# Design review: a nanobody against a putative quinol monooxygenase

Target, a putative quinol monooxygenase from Mammaliicoccus sciuri: MVEKDYVYCTAIIKSTNKVDYDQLIDIFKELEKNTSEEEGCISFQVIPMLKEKGTIALWEVWKDKEAFYKHHSFSHTIRIAEQKLTEVIVFESSVKLEI

Starting nanobody: QVQLQESGGGLVQAGGSLRLSCAASGGTDGIFAMAWFRQAPGKAREFAAGIRVVSGSTDYEDSVKGRFTISRDNAKNTMYLQMNSLKPEDTAVYYCAASDVPWYSADWKESNFDYWGKGTQVTVSS

Folding the sequences together gives this model.
Amino acid sequence: MVEKDYVYCTAIIKSTNKVDYDQLIDIFKELEKNTSEEEGCISFQVIPMLKEKGTIALWEVWKDKEAFYKHHSFSHTIRIAEQKLTEVIVFESSVKLEI
Amino acid sequence: QVQLQESGGGLVQAGGSLRLSCAASGGTDGIFAMAWFRQAPGKAREFAAGIRVVSGSTDYEDSVKGRFTISRDNAKNTMYLQMNSLKPEDTAVYYCAASDVPWYSADWKESNFDYWGKGTQVTVSS
């Protein structure tokens, strides 16, 4: 069954305040655009939450584990990760590390 | 599940060096970060050094900066901690930890790490 292979991820992340919230949203919307063009990205949504809390929700659907893992190797992902702009409040996925 | 095994601990004189290893096995593809935490007797476990698996970027607790170097060999699924200029206050059990929480966390809080080794003792004598 094709849909059983999909990887679903959700996160709530919070600004580290290295940039203001509006700038953070602009950065993450650019990530959203670039990520949506990756092979195997079914959906990648950046959802601004309350500005005063500095939070963003992420909703992600990937074709498979390989697509999900490869997302983290693209230059558009790495460049943002290196700026250390956010902290994870909640992260959940439909997959677990193999035993 | 991911299994982590530390090695390389031991007794060393102040000013000496040790290299800790952490071998990871059991489906490591979803590991996005690895770290060393340490726990001195009677104290809480604290972050010492971390490495982000994909980018290779590293972070260090202030008291170990310049003395400790974390690295990773992707081919062997092994993380290392080179500890130089060791001090008695570095005495602790050192734990290898791994996280499947993706890249967008800038902090190294213990709650981001679900996979832990059993620890290896490092004792630094004066």

The site combined a helical face, including target F68, Y69 and H72, with strand residues T86, E87, V88 and F91. Binder F32 in CDR1 and P102 in CDR3 met the aromatic residues, CDR3 hydrogen-bonded along the strand, and D59 in CDR2 formed a salt bridge with target K84. Numbering is sequential along each chain and follows no antibody scheme.

All structures were computed, and each binding change reflects how a model rated the predicted interface, with nothing measured. Each step altered the parent sequence, meaning the best design up to that point.

## 1. A33S + R52T + S105T

A33S + R52T + S105T was predicted to bind much worse. Binder A33 had made no steady contact, R52 had sat near the like-charged target K84, and S105 had hydrogen-bonded to the backbone of target V88. The variant could not be placed reliably, and no single swap could be blamed.

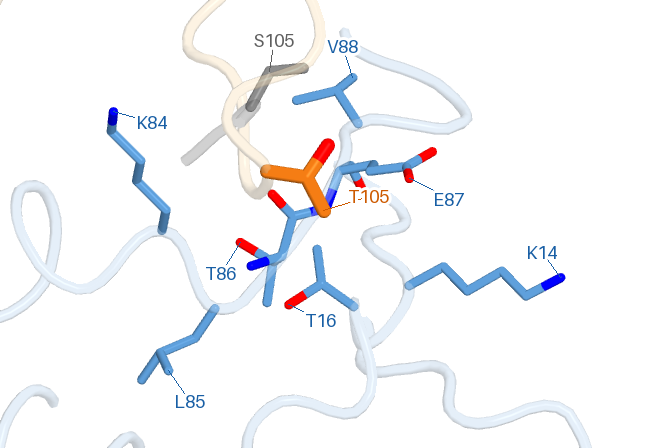
S105T near target T86, E87 and V88, with the old side chain gray, the new one orange and target residues blue. Here and below, any dashes link polar atoms that lie close in one sampled model; the text goes by what most predictions agree on, which may be fewer bonds.

## 2. S55H + P102F + Y104K

S55H + P102F + Y104K was predicted to be severely damaging. Binder S55 had been peripheral, but P102 had nestled against target F68, H72 and F91, and Y104 against target A11, I13, L58 and V88. Crowding the first patch or putting a charge in the second may explain why no clear binding mode emerged.

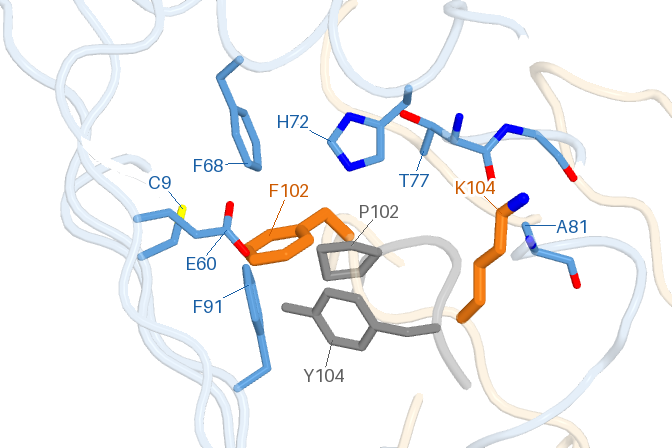
Y104K and P102F with target E60, F68, H72 and F91.

## 3. K109M

K109M alone sharply weakened predicted binding. The binder's lysine had donated a hydrogen bond to the backbone of target V88. Methionine has similar reach but no donor group, which suggested that this bond helped seat CDR3.

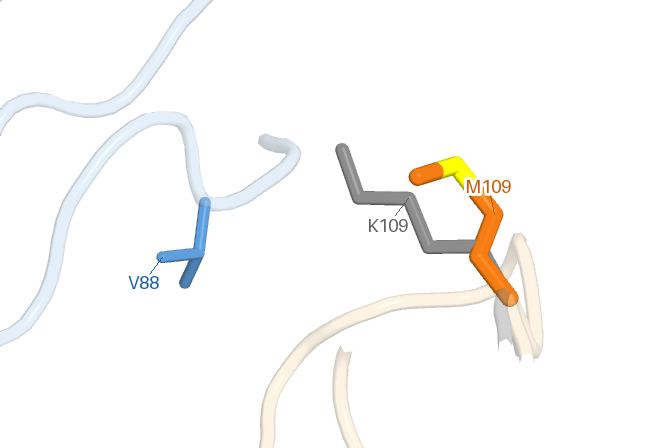
K109M beside target V88.

## 4. D29S + Y104L + S105T

With D29S + Y104L + S105T, the nanobody was predicted to bind far worse. Binder D29 had only grazed target Y69, whereas Y104 and S105 had held the target strand at T86 and V88. The new placement was uncertain, and the effects of the swaps could not be separated.

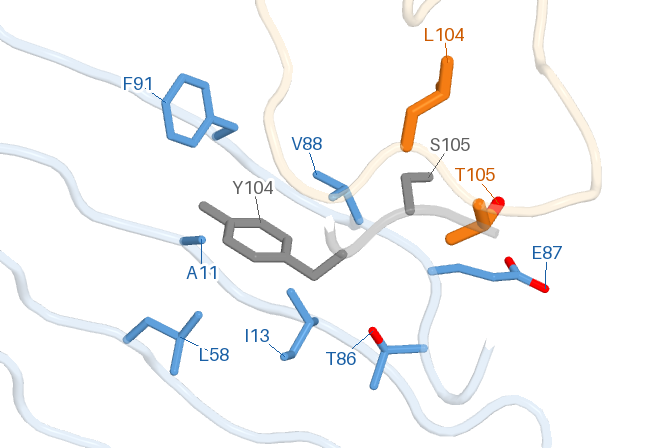
Y104L and S105T with target I13, L58, T86 and V88.

## 5. P102A

P102A was predicted to be highly damaging. The binder's proline had rested among target F68, H72 and F91. Alanine offers less surface and frees the backbone, so both the fit and the loop's shape may have suffered.

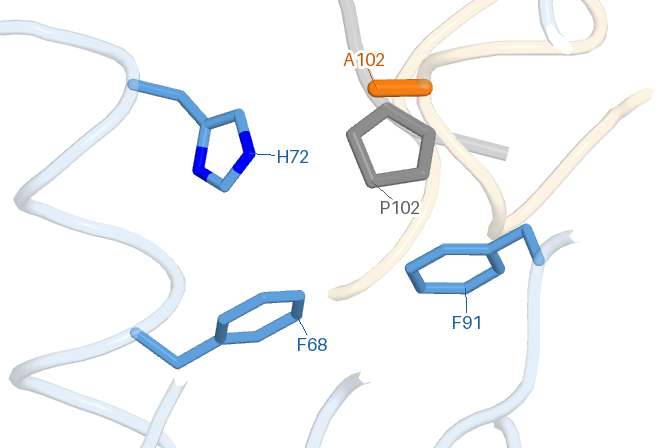
P102A facing target F68, H72 and F91.

## 6. A106G + D107S + E110P

Predicted binding fell steeply with A106G + D107S + E110P. Binder A106 had touched target K84 and paired backbones with target T86, D107 had lain against the like-charged target E87, and binder E110 had no steady partner. Any relief of repulsion was perhaps outweighed by glycine loosening the loop or proline distorting it.

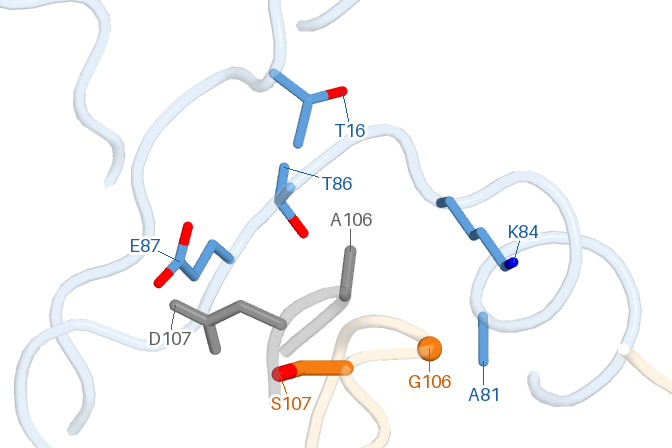
A106G and D107S near target K84, T86 and E87.

## 7. P102W

P102W was also predicted to bind much worse. The model found no trustworthy arrangement with tryptophan replacing the proline that had met target F68, H72 and F91. Since both smaller and larger residues had failed, proline's particular shape seemed to matter.

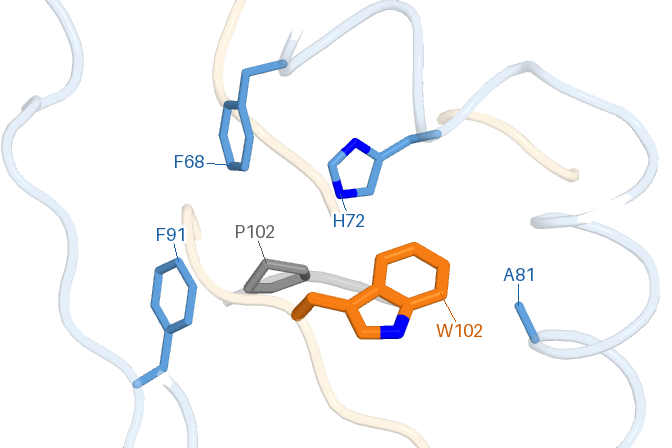
P102W with target F68, H72, A81 and F91.

## 8. G30F + I31F + S55Y

G30F + I31F + S55Y was predicted to be very damaging. Binder G30 had brushed target Y69 and L97, S55 had brushed target I78 and E82, and binder I31 had no lasting contact. Such light contacts did not explain the loss, though the added rings may have disturbed the loops.

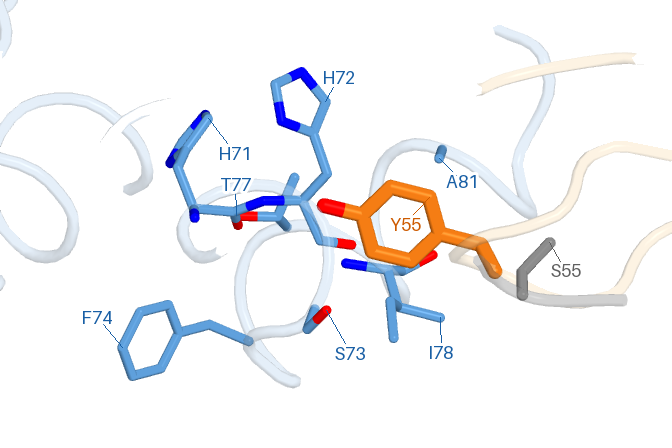
S55Y near target H72, S73, T77 and I78.

## 9. G30I + D59V + Y115A

The prediction for G30I + D59V + Y115A was much worse binding. Binder G30 and Y115 had contributed little direct contact, but valine could not keep the salt bridge from D59 to target K84. That was a plausible cause, although it was not tested alone.

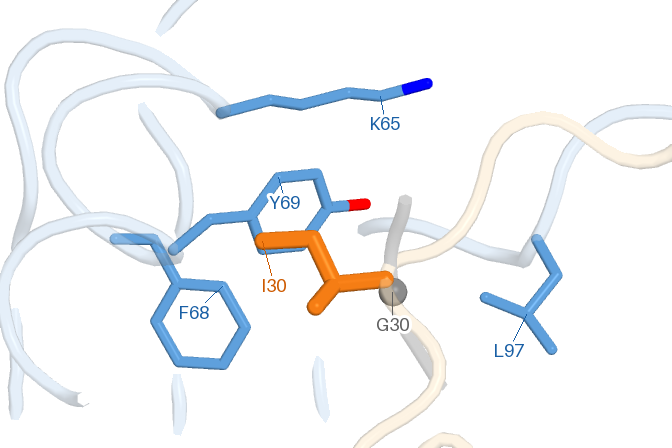
G30I with target K65, F68, Y69 and L97.

## 10. S55N

S55N was predicted to bind far worse. The binder's serine had only skimmed target I78 and E82, yet the asparagine variant had no dependable placement. The contacts left this result unexplained.

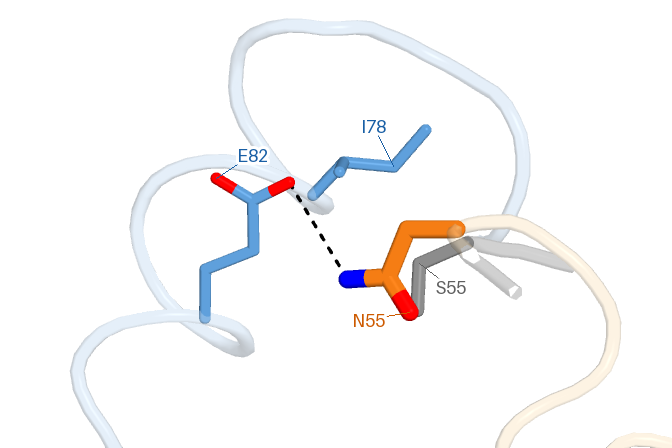
S55N beside target I78 and E82.

## 11. W103H

W103H was predicted to be strongly damaging, so the starting nanobody remained the parent sequence. Its tryptophan had leaned on target A81. A polar histidine may have suited that nonpolar contact poorly, but the modelled complex was too uncertain to tell.

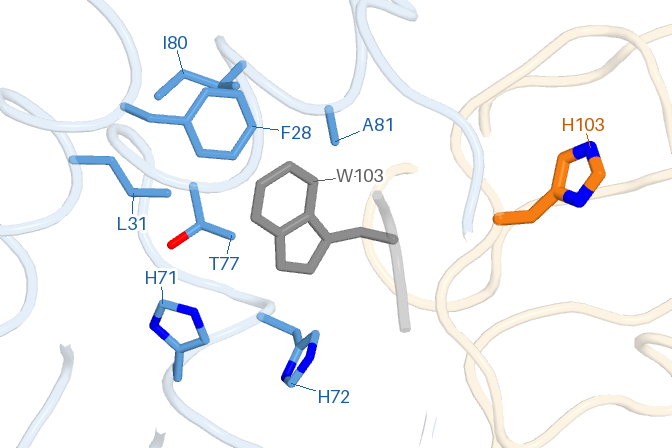
W103H with target H72, T77, I80 and A81.

## 12. A33S + D100L + W103P

A33S + D100L + W103P was predicted to bind better and became the parent sequence. Binder P103 kept the contact with target A81 and added target H72. Binder D100 had grazed target F91 and L97, while neither L100 nor S33 had a steady partner. Elsewhere, binder Y115 gained a hydrogen bond to target E98, and binder R52 no longer sat near target K84. A second consecutive proline may have stiffened CDR3 usefully, but the gain belonged to the swaps as a group.

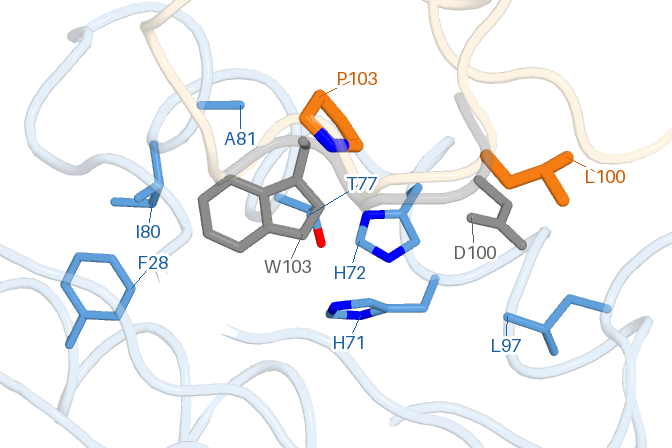
W103P and D100L with target H72, A81 and L97.

## 13. K109F

Against the new parent sequence, K109F was predicted to bind much worse. Phenylalanine, like methionine, could not replace lysine's hydrogen bond to the backbone of target V88. This strengthened the case for a donor at that position.

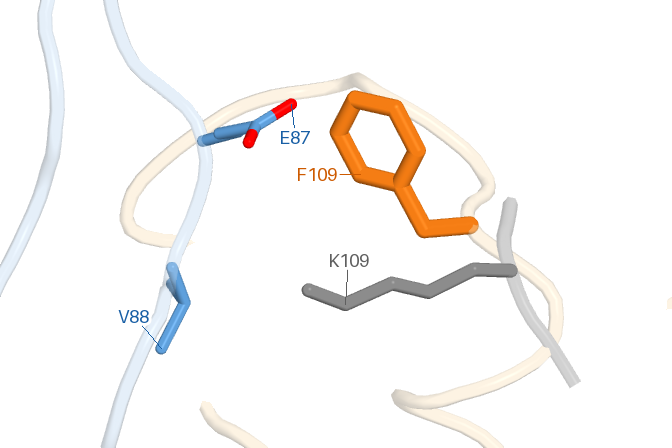
K109F near target E87 and V88.

## 14. D107Y

D107Y was predicted to do heavy damage. The binder's aspartate had pressed against target E87 despite their shared charge. Tyrosine removed that charge but left the docking unresolved, perhaps because the loop needed a small residue or aspartate itself.

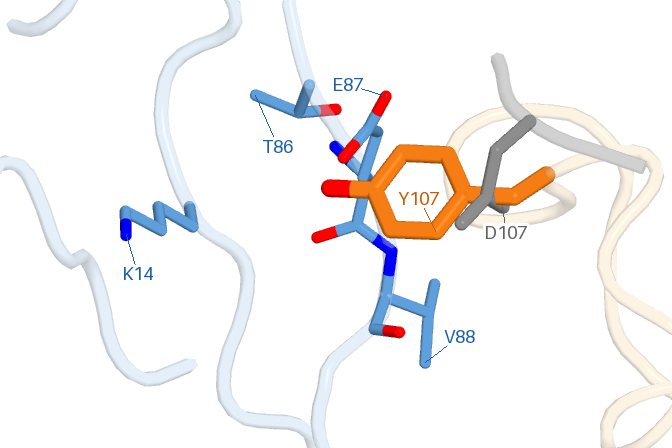
D107Y with target K14, T86, E87 and V88.

## 15. P102E

P102E brought a large drop in predicted binding. It replaced the ring lying against target F68, H72 and F91 with a flexible, charged side chain. Burying a carboxylate there would probably be costly, on top of losing proline's rigidity.

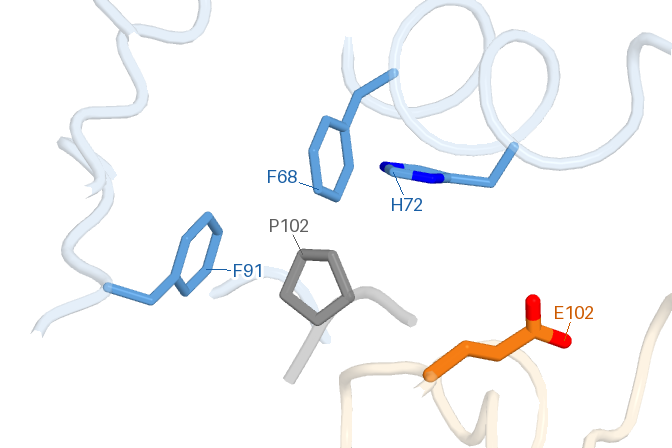
P102E facing target F68, H72 and F91.

## 16. N112L

N112L was predicted to be highly advantageous and was carried forward. Asparagine had made no steady contact, whereas leucine settled against target V88. Binder V101 also regained contact with target F91, while binder D29 lost one with target I99. Extra nonpolar cover for V88, beside the existing hydrogen bonds, was the likely benefit.

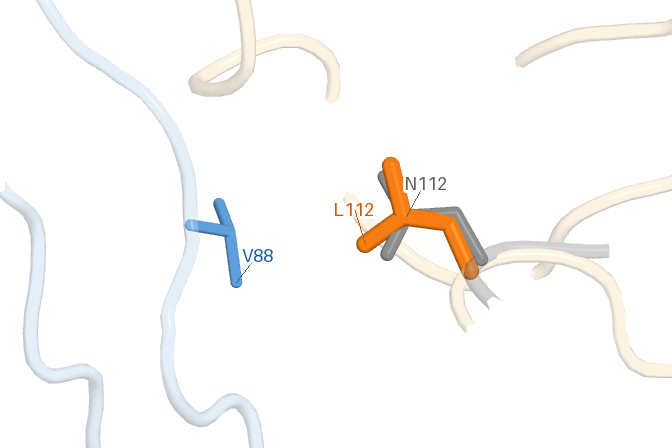
N112L beside target V88.

## 17. S105L

S105L was predicted to bind far worse than the updated parent sequence. Serine had touched target E87 and V88 and hydrogen-bonded to the V88 backbone. Leucine instead entered the patch of target A11, I13, L58, V88 and F91, and binder Y104 shifted onto target T77 and A81. Binder V101 lost target V88, and binder A106 lost both target K84 and its backbone bond to T86. The new hydrophobic contacts apparently could not repay pulling CDR3 off the strand.

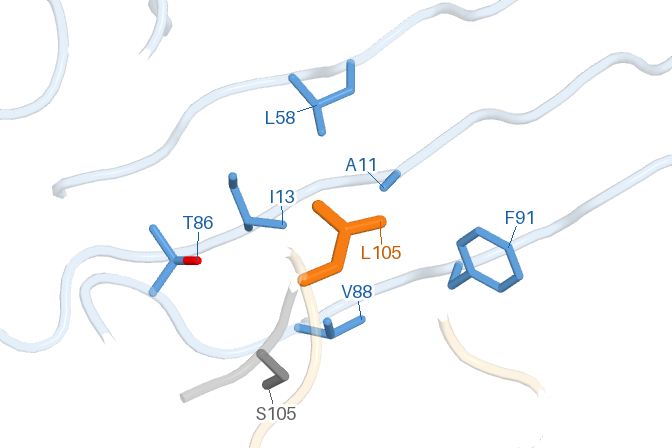
S105L with target A11, I13, L58, V88 and F91.

## 18. S105R

S105R was likewise predicted to be very damaging. No convincing complex emerged. Arginine can donate hydrogen bonds, but it was probably too long to reproduce serine's close approach to the backbone of target V88.

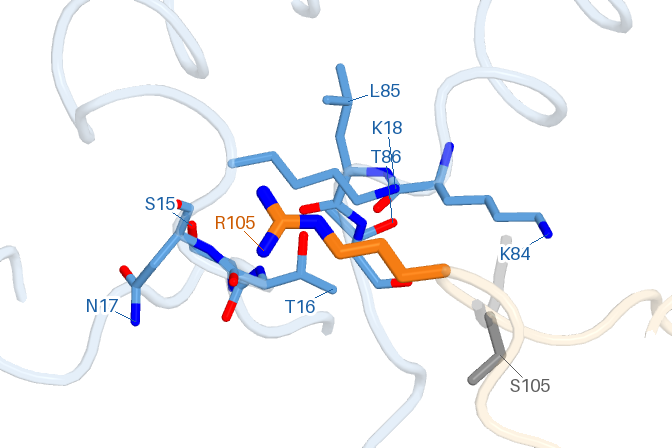
S105R near target T16, K18, K84 and T86.

## 19. Y104L

Y104L was predicted to bind better and was kept. In the parent sequence, tyrosine had contacted target L58, H72 and V88 and hydrogen-bonded to target E60. Leucine retained only the backbone bond to target T86, so the contacts did not explain the gain. The same swap had been part of the loss in step 4, which implicated either its companions there or the earlier background.

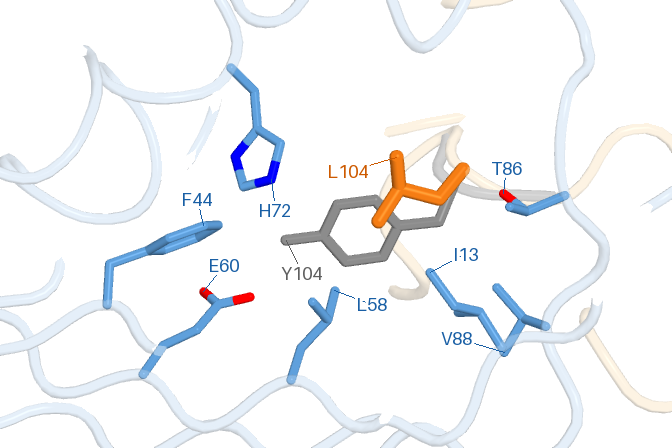
Y104L with target L58, E60, H72, T86 and V88.

## The final design and what the target wants

The best design was the product of step 19: QVQLQESGGGLVQAGGSLRLSCAASGGTDGIFSMAWFRQAPGKAREFAAGIRVVSGSTDYEDSVKGRFTISRDNAKNTMYLQMNSLKPEDTAVYYCAASLVPPLSADWKESLFDYWGKGTQVTVSS

It carried A33S + D100L + W103P + Y104L + N112L and was predicted to bind far better than the start, with a confidently modelled interface.

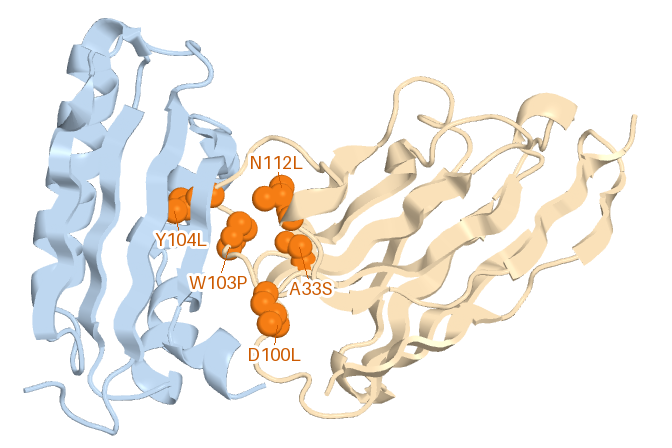
The whole final complex, with the target pale blue, the binder pale orange and the swapped side chains as orange spheres.

The predictions favored a CDR3 hydrogen-bonded along the target strand. The backbones of binder L104 and A106 held target T86, while a small serine at 105 and a lysine at 109 reached the backbone of target V88. Around these bonds they favored nonpolar side chains: binder V101 and L112 on target V88, P102 against target F68, H72 and F91, and F32 on the helical face. Acidic binder residues D59 and D114 paired with target K84 and K96, though neither was tested alone.

The predictions argued against replacing binder P102, enlarging S105, removing the donor at K109, or introducing S55N, W103H or D107Y. Leucine was preferred to tyrosine at binder position 104 in the final background. The clearest predicted gain came from adding a hydrophobic contact at a previously unengaged position while leaving the strand's hydrogen bonds intact.